# Editing an antibody Fv against a Capnocytophaga outer membrane protein

The target is an outer membrane protein beta-barrel domain-containing protein from Capnocytophaga.

Target sequence: MKKFLFSVAFAFVSALGLAQEGGLAVKAGVNLNKMSGEGRSTDNNIGFHVGATYDYYLNEVFGIETGLLLDTKGGKRGENKGTVLGLTIPVLAKTKINVETFDVFLVAGPFANIGLVGMQDAKDAFKEGGDNRFTFGLNFGGGVEFGKFIVGAGYDLGLSEVAKDSKTKYHSIKIGVGYRF

Starting Fv, with heavy chain (HC) and light chain (LC) each numbered sequentially: VH: EVQLVQSGAEVKKPGASVKVSCKASGYTDDKQWMHWVRQAPGQGLEWIGGIRPSSGTTKYRQKFQGRVTMTADTSTSTVYMELSSLRSEDTAVYYCARLGPSDSGGGSAGGFGVWGQGTLVTVSS VL: DVQVTQSPSSLSASVGDRVTITCRSSQSLQFLFGPLFLSWYLHKPGKAPQLLIYEGSKRASGVPDRFSGSGSGTDFTLTISSLQPEDFATYYCMQHLLFPYTFGQGTKVEIK

All structures and changes in binding described here come from computation, not from measurement.

## CDR-H1 and the loops around it

What happens when HC K31R exchanges one positive side chain for another?

HC Lys31, in CDR-H1, lies against target Asn98, Thr101 and Phe102 and hydrogen bonds to the Thr101 backbone. With the edit, predicted affinity rises, and this variant becomes the running best. Arg31 still touches target Asn98, bonds to the backbones of Glu100 and Phe102, and forms a salt bridge with Asp103. Its broad guanidinium group probably serves several acceptors at once more easily than lysine's amine. Contacts between CDR-H2 and target Glu21 and Tyr57 also rearrange.

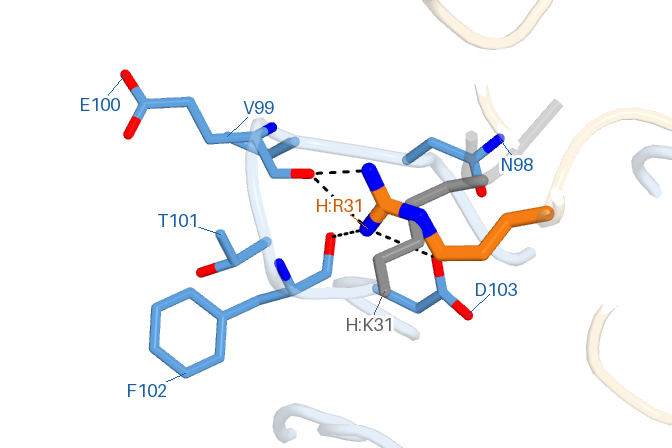
HC K31R, with the old side chain in gray, the new one in orange and target Asn98 through Asp103 in blue. Only one of the repeated predictions is pictured each time, with dashes for its possible hydrogen bonds; the description keeps to bonds found in a majority of the models.

What comes of pairing HC G56A with LC F31W?

HC Gly56 in CDR-H2 grazes target Glu21, while LC Phe31 in CDR-L1 rests on target Phe62. The modelled interaction stays about as strong, so neither edit is kept. Both larger residues repeat the old contacts, and the added bulk apparently finds nothing more to hold.

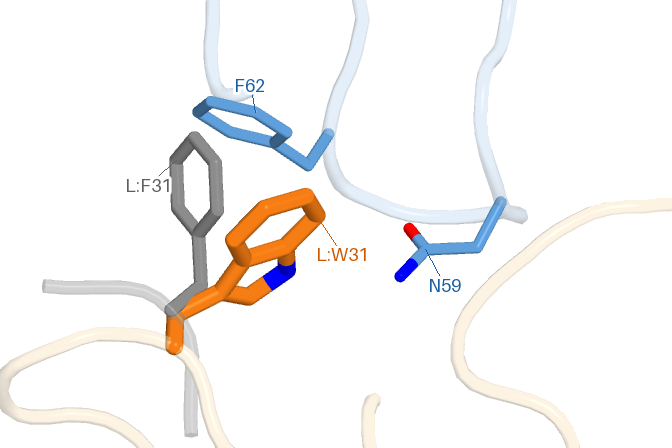
LC F31W beside target Asn59 and Phe62.

How does the design respond to HC R31K with LC Q30L?

HC Arg31 holds target Asp103 and the nearby backbone, whereas LC Gln30 in CDR-L1 has no lasting target contact. Predicted affinity falls, and the running best stands. Leu30 finds no partner either. Lys31 bonds to the target Thr101 backbone and touches Phe102 and Asp103, but forms no salt bridge. Together with the first variant, this points to the loss of arginine as the likely cause.

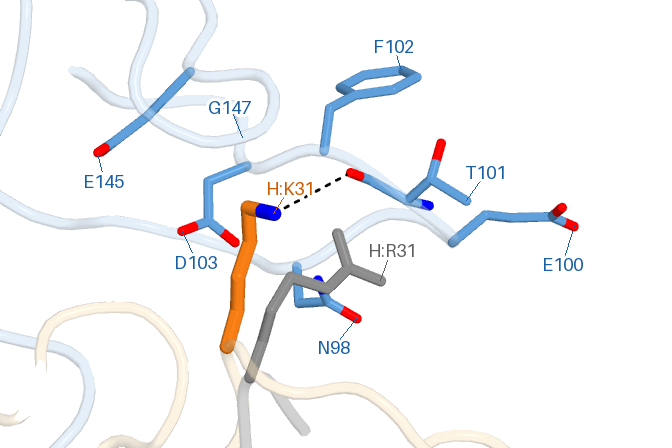
HC R31K with target residues including Asn98, Thr101, Phe102 and Asp103.

What does HC Q32L do, one position along CDR-H1?

HC Gln32 only brushes target Asn98. Predicted affinity holds level, and the edit is set aside. Leucine makes the same faint contact, suggesting that this side chain is too peripheral for its polarity to matter much.

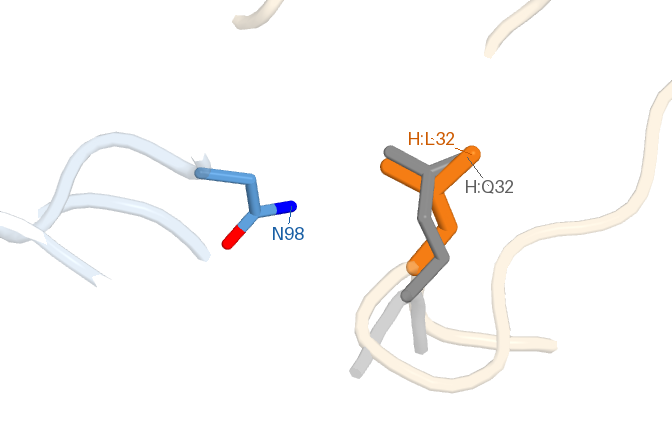
HC Q32L next to target Asn98.

What follows from combining HC R31H, HC W33I and LC Y101T?

HC Arg31 pairs with target Asp103, and HC Trp33 lies against target Tyr57 and Glu60. LC Tyr101, in CDR-L3, touches target Asn59 and bonds to the Glu60 backbone. The modelled interaction gets much weaker, and the variant is dropped. Its placement is too uncertain for new contacts to be read. Shortening three engaged side chains plausibly removes too much support, though no single edit can be blamed.

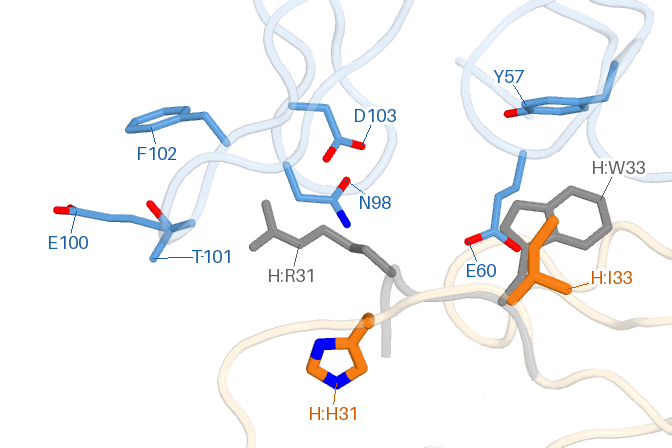
HC R31H and W33I, laid onto the earlier design's pose, with target residues including Tyr57, Glu60 and Asp103.

## The CDR3 loops and the target's Glu60 loop

What is the effect of HC S104Y together with LC H96D?

HC Ser104 in CDR-H3 has no steady partner on the target, and LC His96 in CDR-L3 just reaches target Asn59. The modelled interaction gets stronger, and both edits enter the running best. Yet Tyr104 stays out of steady contact, and Asp96 only skims Asn59. Elsewhere, a backbone bond to target Glu21 passes from HC Thr57 to HC Thr58, and some CDR-H2 packing is lost. These contacts do not explain the gain.

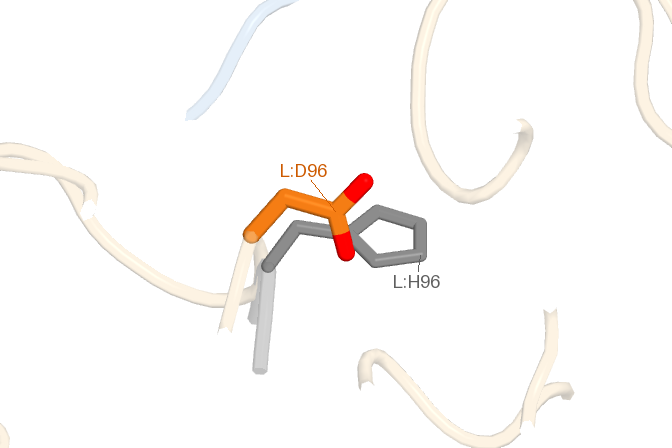
LC H96D, with no target residue close enough to be drawn.

How does an aromatic ring fare in CDR-H3 with HC G105Y?

HC Gly105 makes no consistent contact with the target. There is little change in predicted affinity, and the running best remains. Tyr105 settles against target Val61 and Phe62, while LC Phe99 loses its packing against target Glu60. The gain and the loss may offset each other.

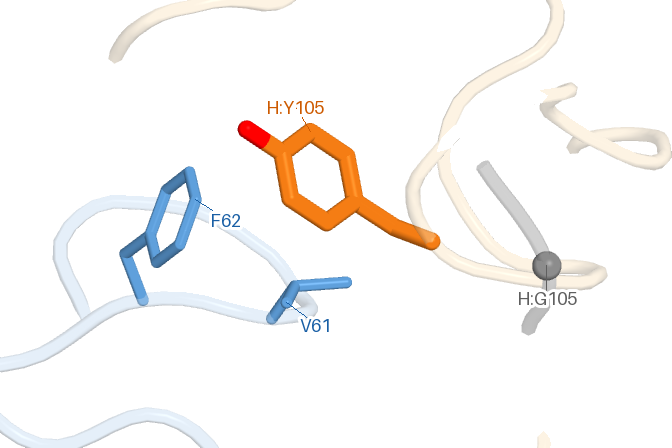
HC G105Y near target Val61 and Phe62, with the old binder laid onto the new pose.

What do HC H35K, HC G105W and LC F99M do together?

HC His35 in CDR-H1 touches and hydrogen bonds to target Glu60, and HC Gly105 is unengaged. LC Phe99 in CDR-L3 lies along target Tyr57 through Glu60, its backbone bonded to that of Leu58. Predicted affinity is about the same, and none of the edits is kept. Lys35 forms a salt bridge with Glu60, Trp105 finds no steady partner, and Met99 keeps the backbone bond but stops packing against Tyr57 and Leu58. Neighbouring contacts shift too, so new polar bonds may be balancing lost packing.

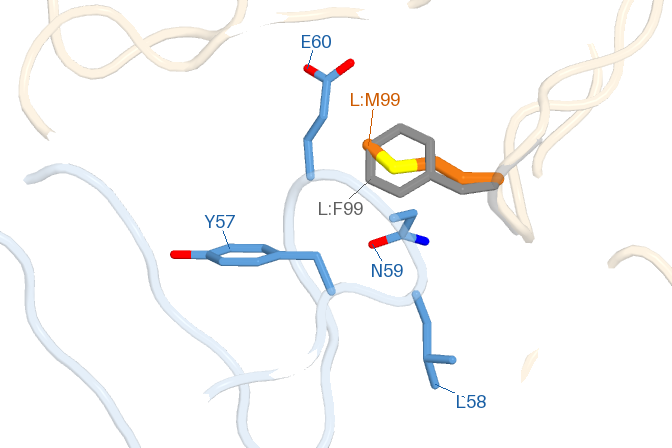
LC F99M alongside target Tyr57, Leu58, Asn59 and Glu60.

What results from HC L99R and HC G106I, both in CDR-H3?

HC Leu99 sits against target Glu60, and HC Gly106 has no regular contact. The modelled interaction is essentially unchanged, leaving the running best in place. Arg99 makes a salt bridge with Glu60, LC Tyr101 adds a hydrogen bond to that glutamate, and Ile106 reaches target Ile97. The extra contacts bring no evident benefit, perhaps because burying charges and restricting a flexible loop both carry a cost.

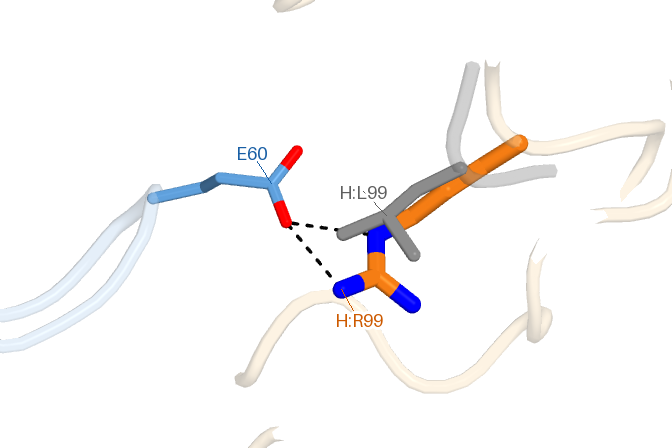
HC L99R facing target Glu60.

How do HC G107D and LC F99W affect the design?

HC Gly107 in CDR-H3 lightly touches target Glu60 and Val61, and LC Phe99 covers target Tyr57 through Glu60. Predicted affinity falls sharply, and both edits are discarded. No reliable pose emerges. Aspartate may repel Glu60, or tryptophan may be too large for the space that phenylalanine fills, but this variant cannot separate the two possibilities.

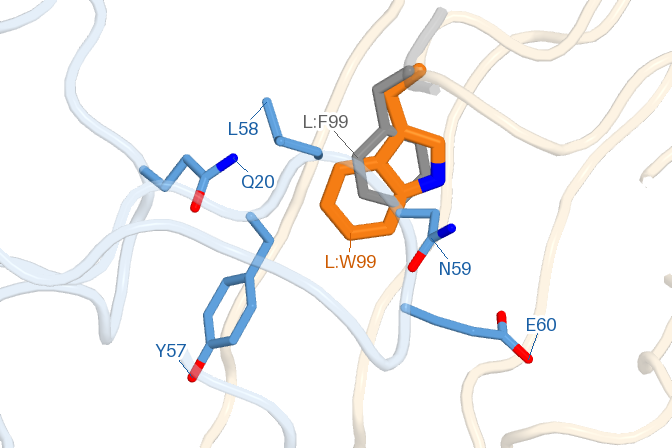
LC F99W with target Gln20 and Tyr57 through Glu60.

## CDR-H2 and CDR-H3

What happens when HC S55H is combined with HC L99R and HC G105Y?

HC Ser55 in CDR-H2 grazes target Phe181, HC Leu99 rests on target Glu60, and HC Gly105 has no steady contact. Predicted affinity rises, and all three edits are carried forward. His55 lies against target Arg180, Arg99 forms a salt bridge with Glu60, and Tyr105 brushes target Val61 and Ile97. Target Glu21 also gains hydrogen bonds from HC Thr58 and packing from framework residue HC Tyr60. Earlier variants containing L99R or G105Y are neutral, so His55 or the combination may be responsible, but neither is isolated.

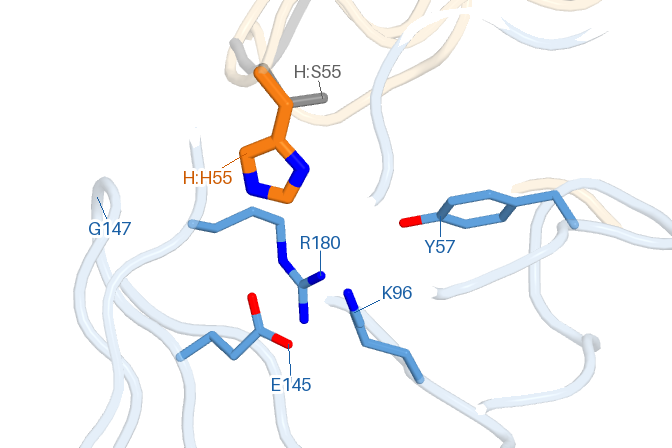
HC S55H with target Tyr57, Lys96, Glu145, Gly147 and Arg180.

What does the added methyl group of HC S54T do?

HC Ser54 in CDR-H2 has no lasting contact with the target. The modelled interaction gets weaker, so serine stays. Thr54 meets target Gly147, and HC His55 reaches target Glu145. However, HC Thr58 loses hydrogen bonds to target Glu21, and HC Lys59 loses its bond to target Gln20. The branched side chain probably nudges the loop, trading useful polar bonds for less useful packing.

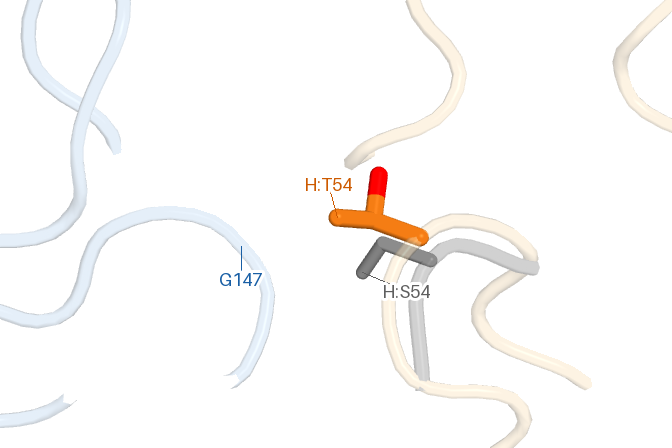
HC S54T beside target Gly147.

Where do HC H55T and HC R99P lead?

HC His55 leans on target Arg180, and HC Arg99 pairs with target Glu60. Predicted affinity falls, and the running best keeps both residues. Thr55 still touches Arg180, but Pro99 hardly reaches Glu60, and HC Thr58 loses a bond to target Glu21. The missing salt bridge may contribute, although gaining it in an earlier variant makes no clear difference. Proline's rigid backbone or the loss of histidine could matter as much.

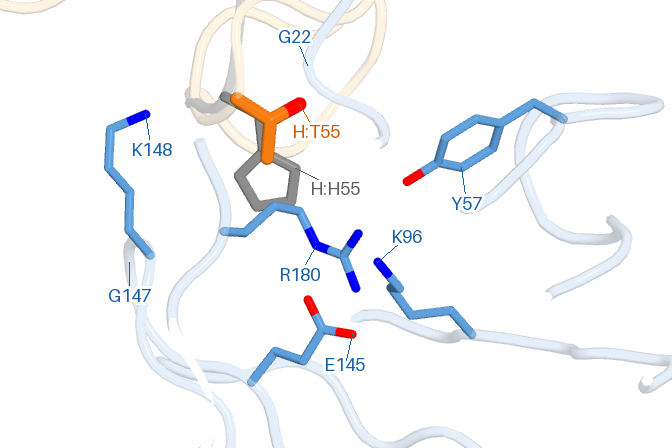
HC H55T with target residues including Tyr57, Glu145 and Arg180.

## Around target Asn98 and Val61

How does the design take HC Q32Y with HC P101E?

HC Gln32 skims target Asn98, while HC Pro101 in CDR-H3 has no steady target partner. The strength of the modelled interaction hardly moves, and the edits are left out. Tyr32 keeps only the faint contact and Glu101 gains none, which probably accounts for the flat result.

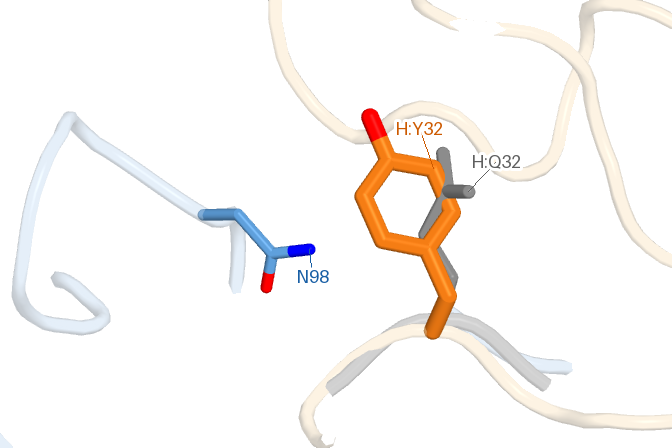
HC Q32Y near target Asn98.

What does HC G106I do on its own?

In the running best, HC Gly106 just touches target Val61. Predicted affinity stays about where it is, and glycine is retained. Ile106 only grazes target Val61 and Phe62, seemingly burying too little of its hydrophobic surface to help.

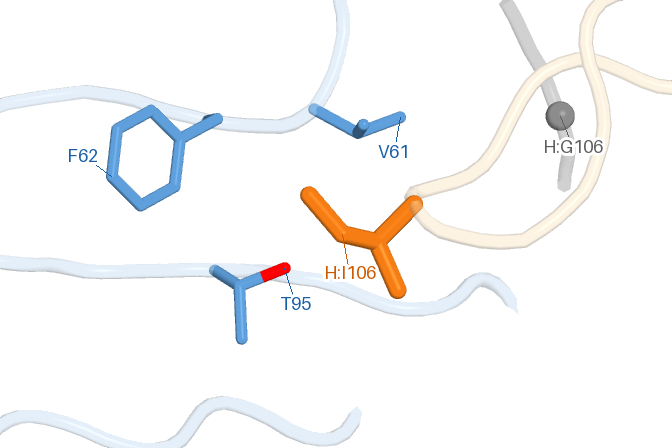
HC G106I with target Val61, Phe62 and Thr95, the old binder laid onto the new pose.

And what about HC Q32Y by itself?

HC Gln32 again starts in marginal contact with target Asn98. The modelled interaction is about as strong as before, so the edit is not adopted. Tyr32 makes no steady target contact, in keeping with a position that seems to contribute little.

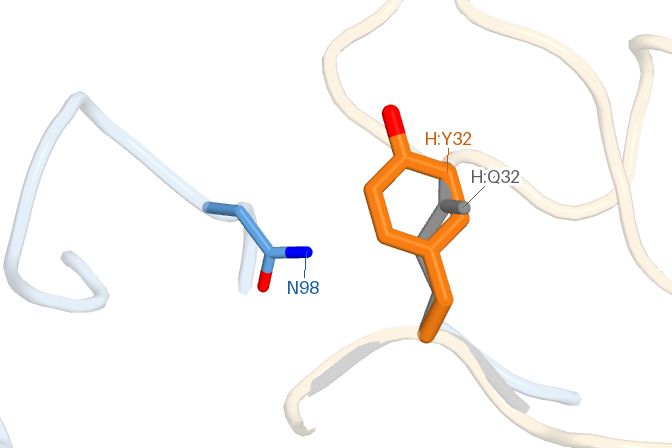
HC Q32Y shown with target Asn98.

## The whole interface

The overall best design carries HC K31R, S55H, L99R, S104Y and G105Y, together with LC H96D. Its predicted affinity is far higher than that of the starting Fv, and its interface is modelled with moderate confidence.

Final sequence: VH: EVQLVQSGAEVKKPGASVKVSCKASGYTDDRQWMHWVRQAPGQGLEWIGGIRPSHGTTKYRQKFQGRVTMTADTSTSTVYMELSSLRSEDTAVYYCARRGPSDYYGGSAGGFGVWGQGTLVTVSS VL: DVQVTQSPSSLSASVGDRVTITCRSSQSLQFLFGPLFLSWYLHKPGKAPQLLIYEGSKRASGVPDRFSGSGSGTDFTLTISSLQPEDFATYYCMQDLLFPYTFGQGTKVEIK

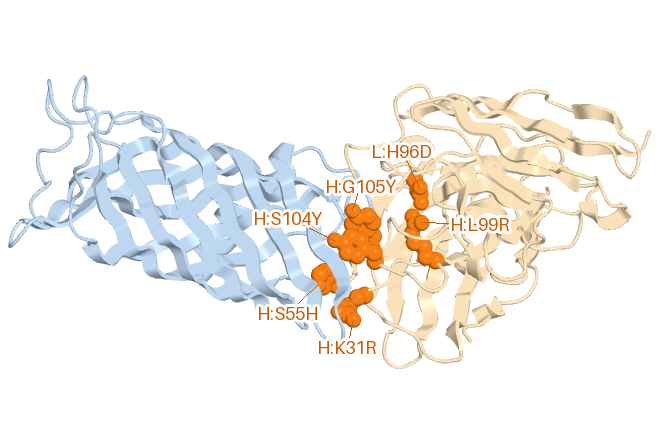
The final complex, with the target in pale blue, the binder in pale orange and side chains that differ from the start as orange spheres.

What does this target want from a binder?

The predictions most clearly favor arginine at HC 31, where it joins target Asp103 and the adjacent backbone in a way that lysine does not. HC Arg52 also pairs with Asp103.

Around target Tyr57 through Glu60, they favor aromatic packing and hydrogen-bond donors: HC Trp33 and His35, and LC Phe99 and Tyr101. HC Arg99 adds a complementary charge, although a new salt bridge to Glu60 does not reliably raise predicted affinity. In CDR-H2, the favored arrangement has a small Ser54, His55 against target Arg180, and polar Thr58 and Lys59 bonded to target Glu21 and Gln20. HC Tyr104 and LC Asp96 are favored as a pair, for reasons the contacts leave open.

The predictions argue against threonine at HC 54 and against three combinations: shrinking HC 31, HC 33 and LC 101 together, HC Asp107 with LC Trp99, and HC Thr55 with Pro99. Changing only HC 32, 105 or 106 to the hydrophobic or aromatic residues tried brings no predicted benefit.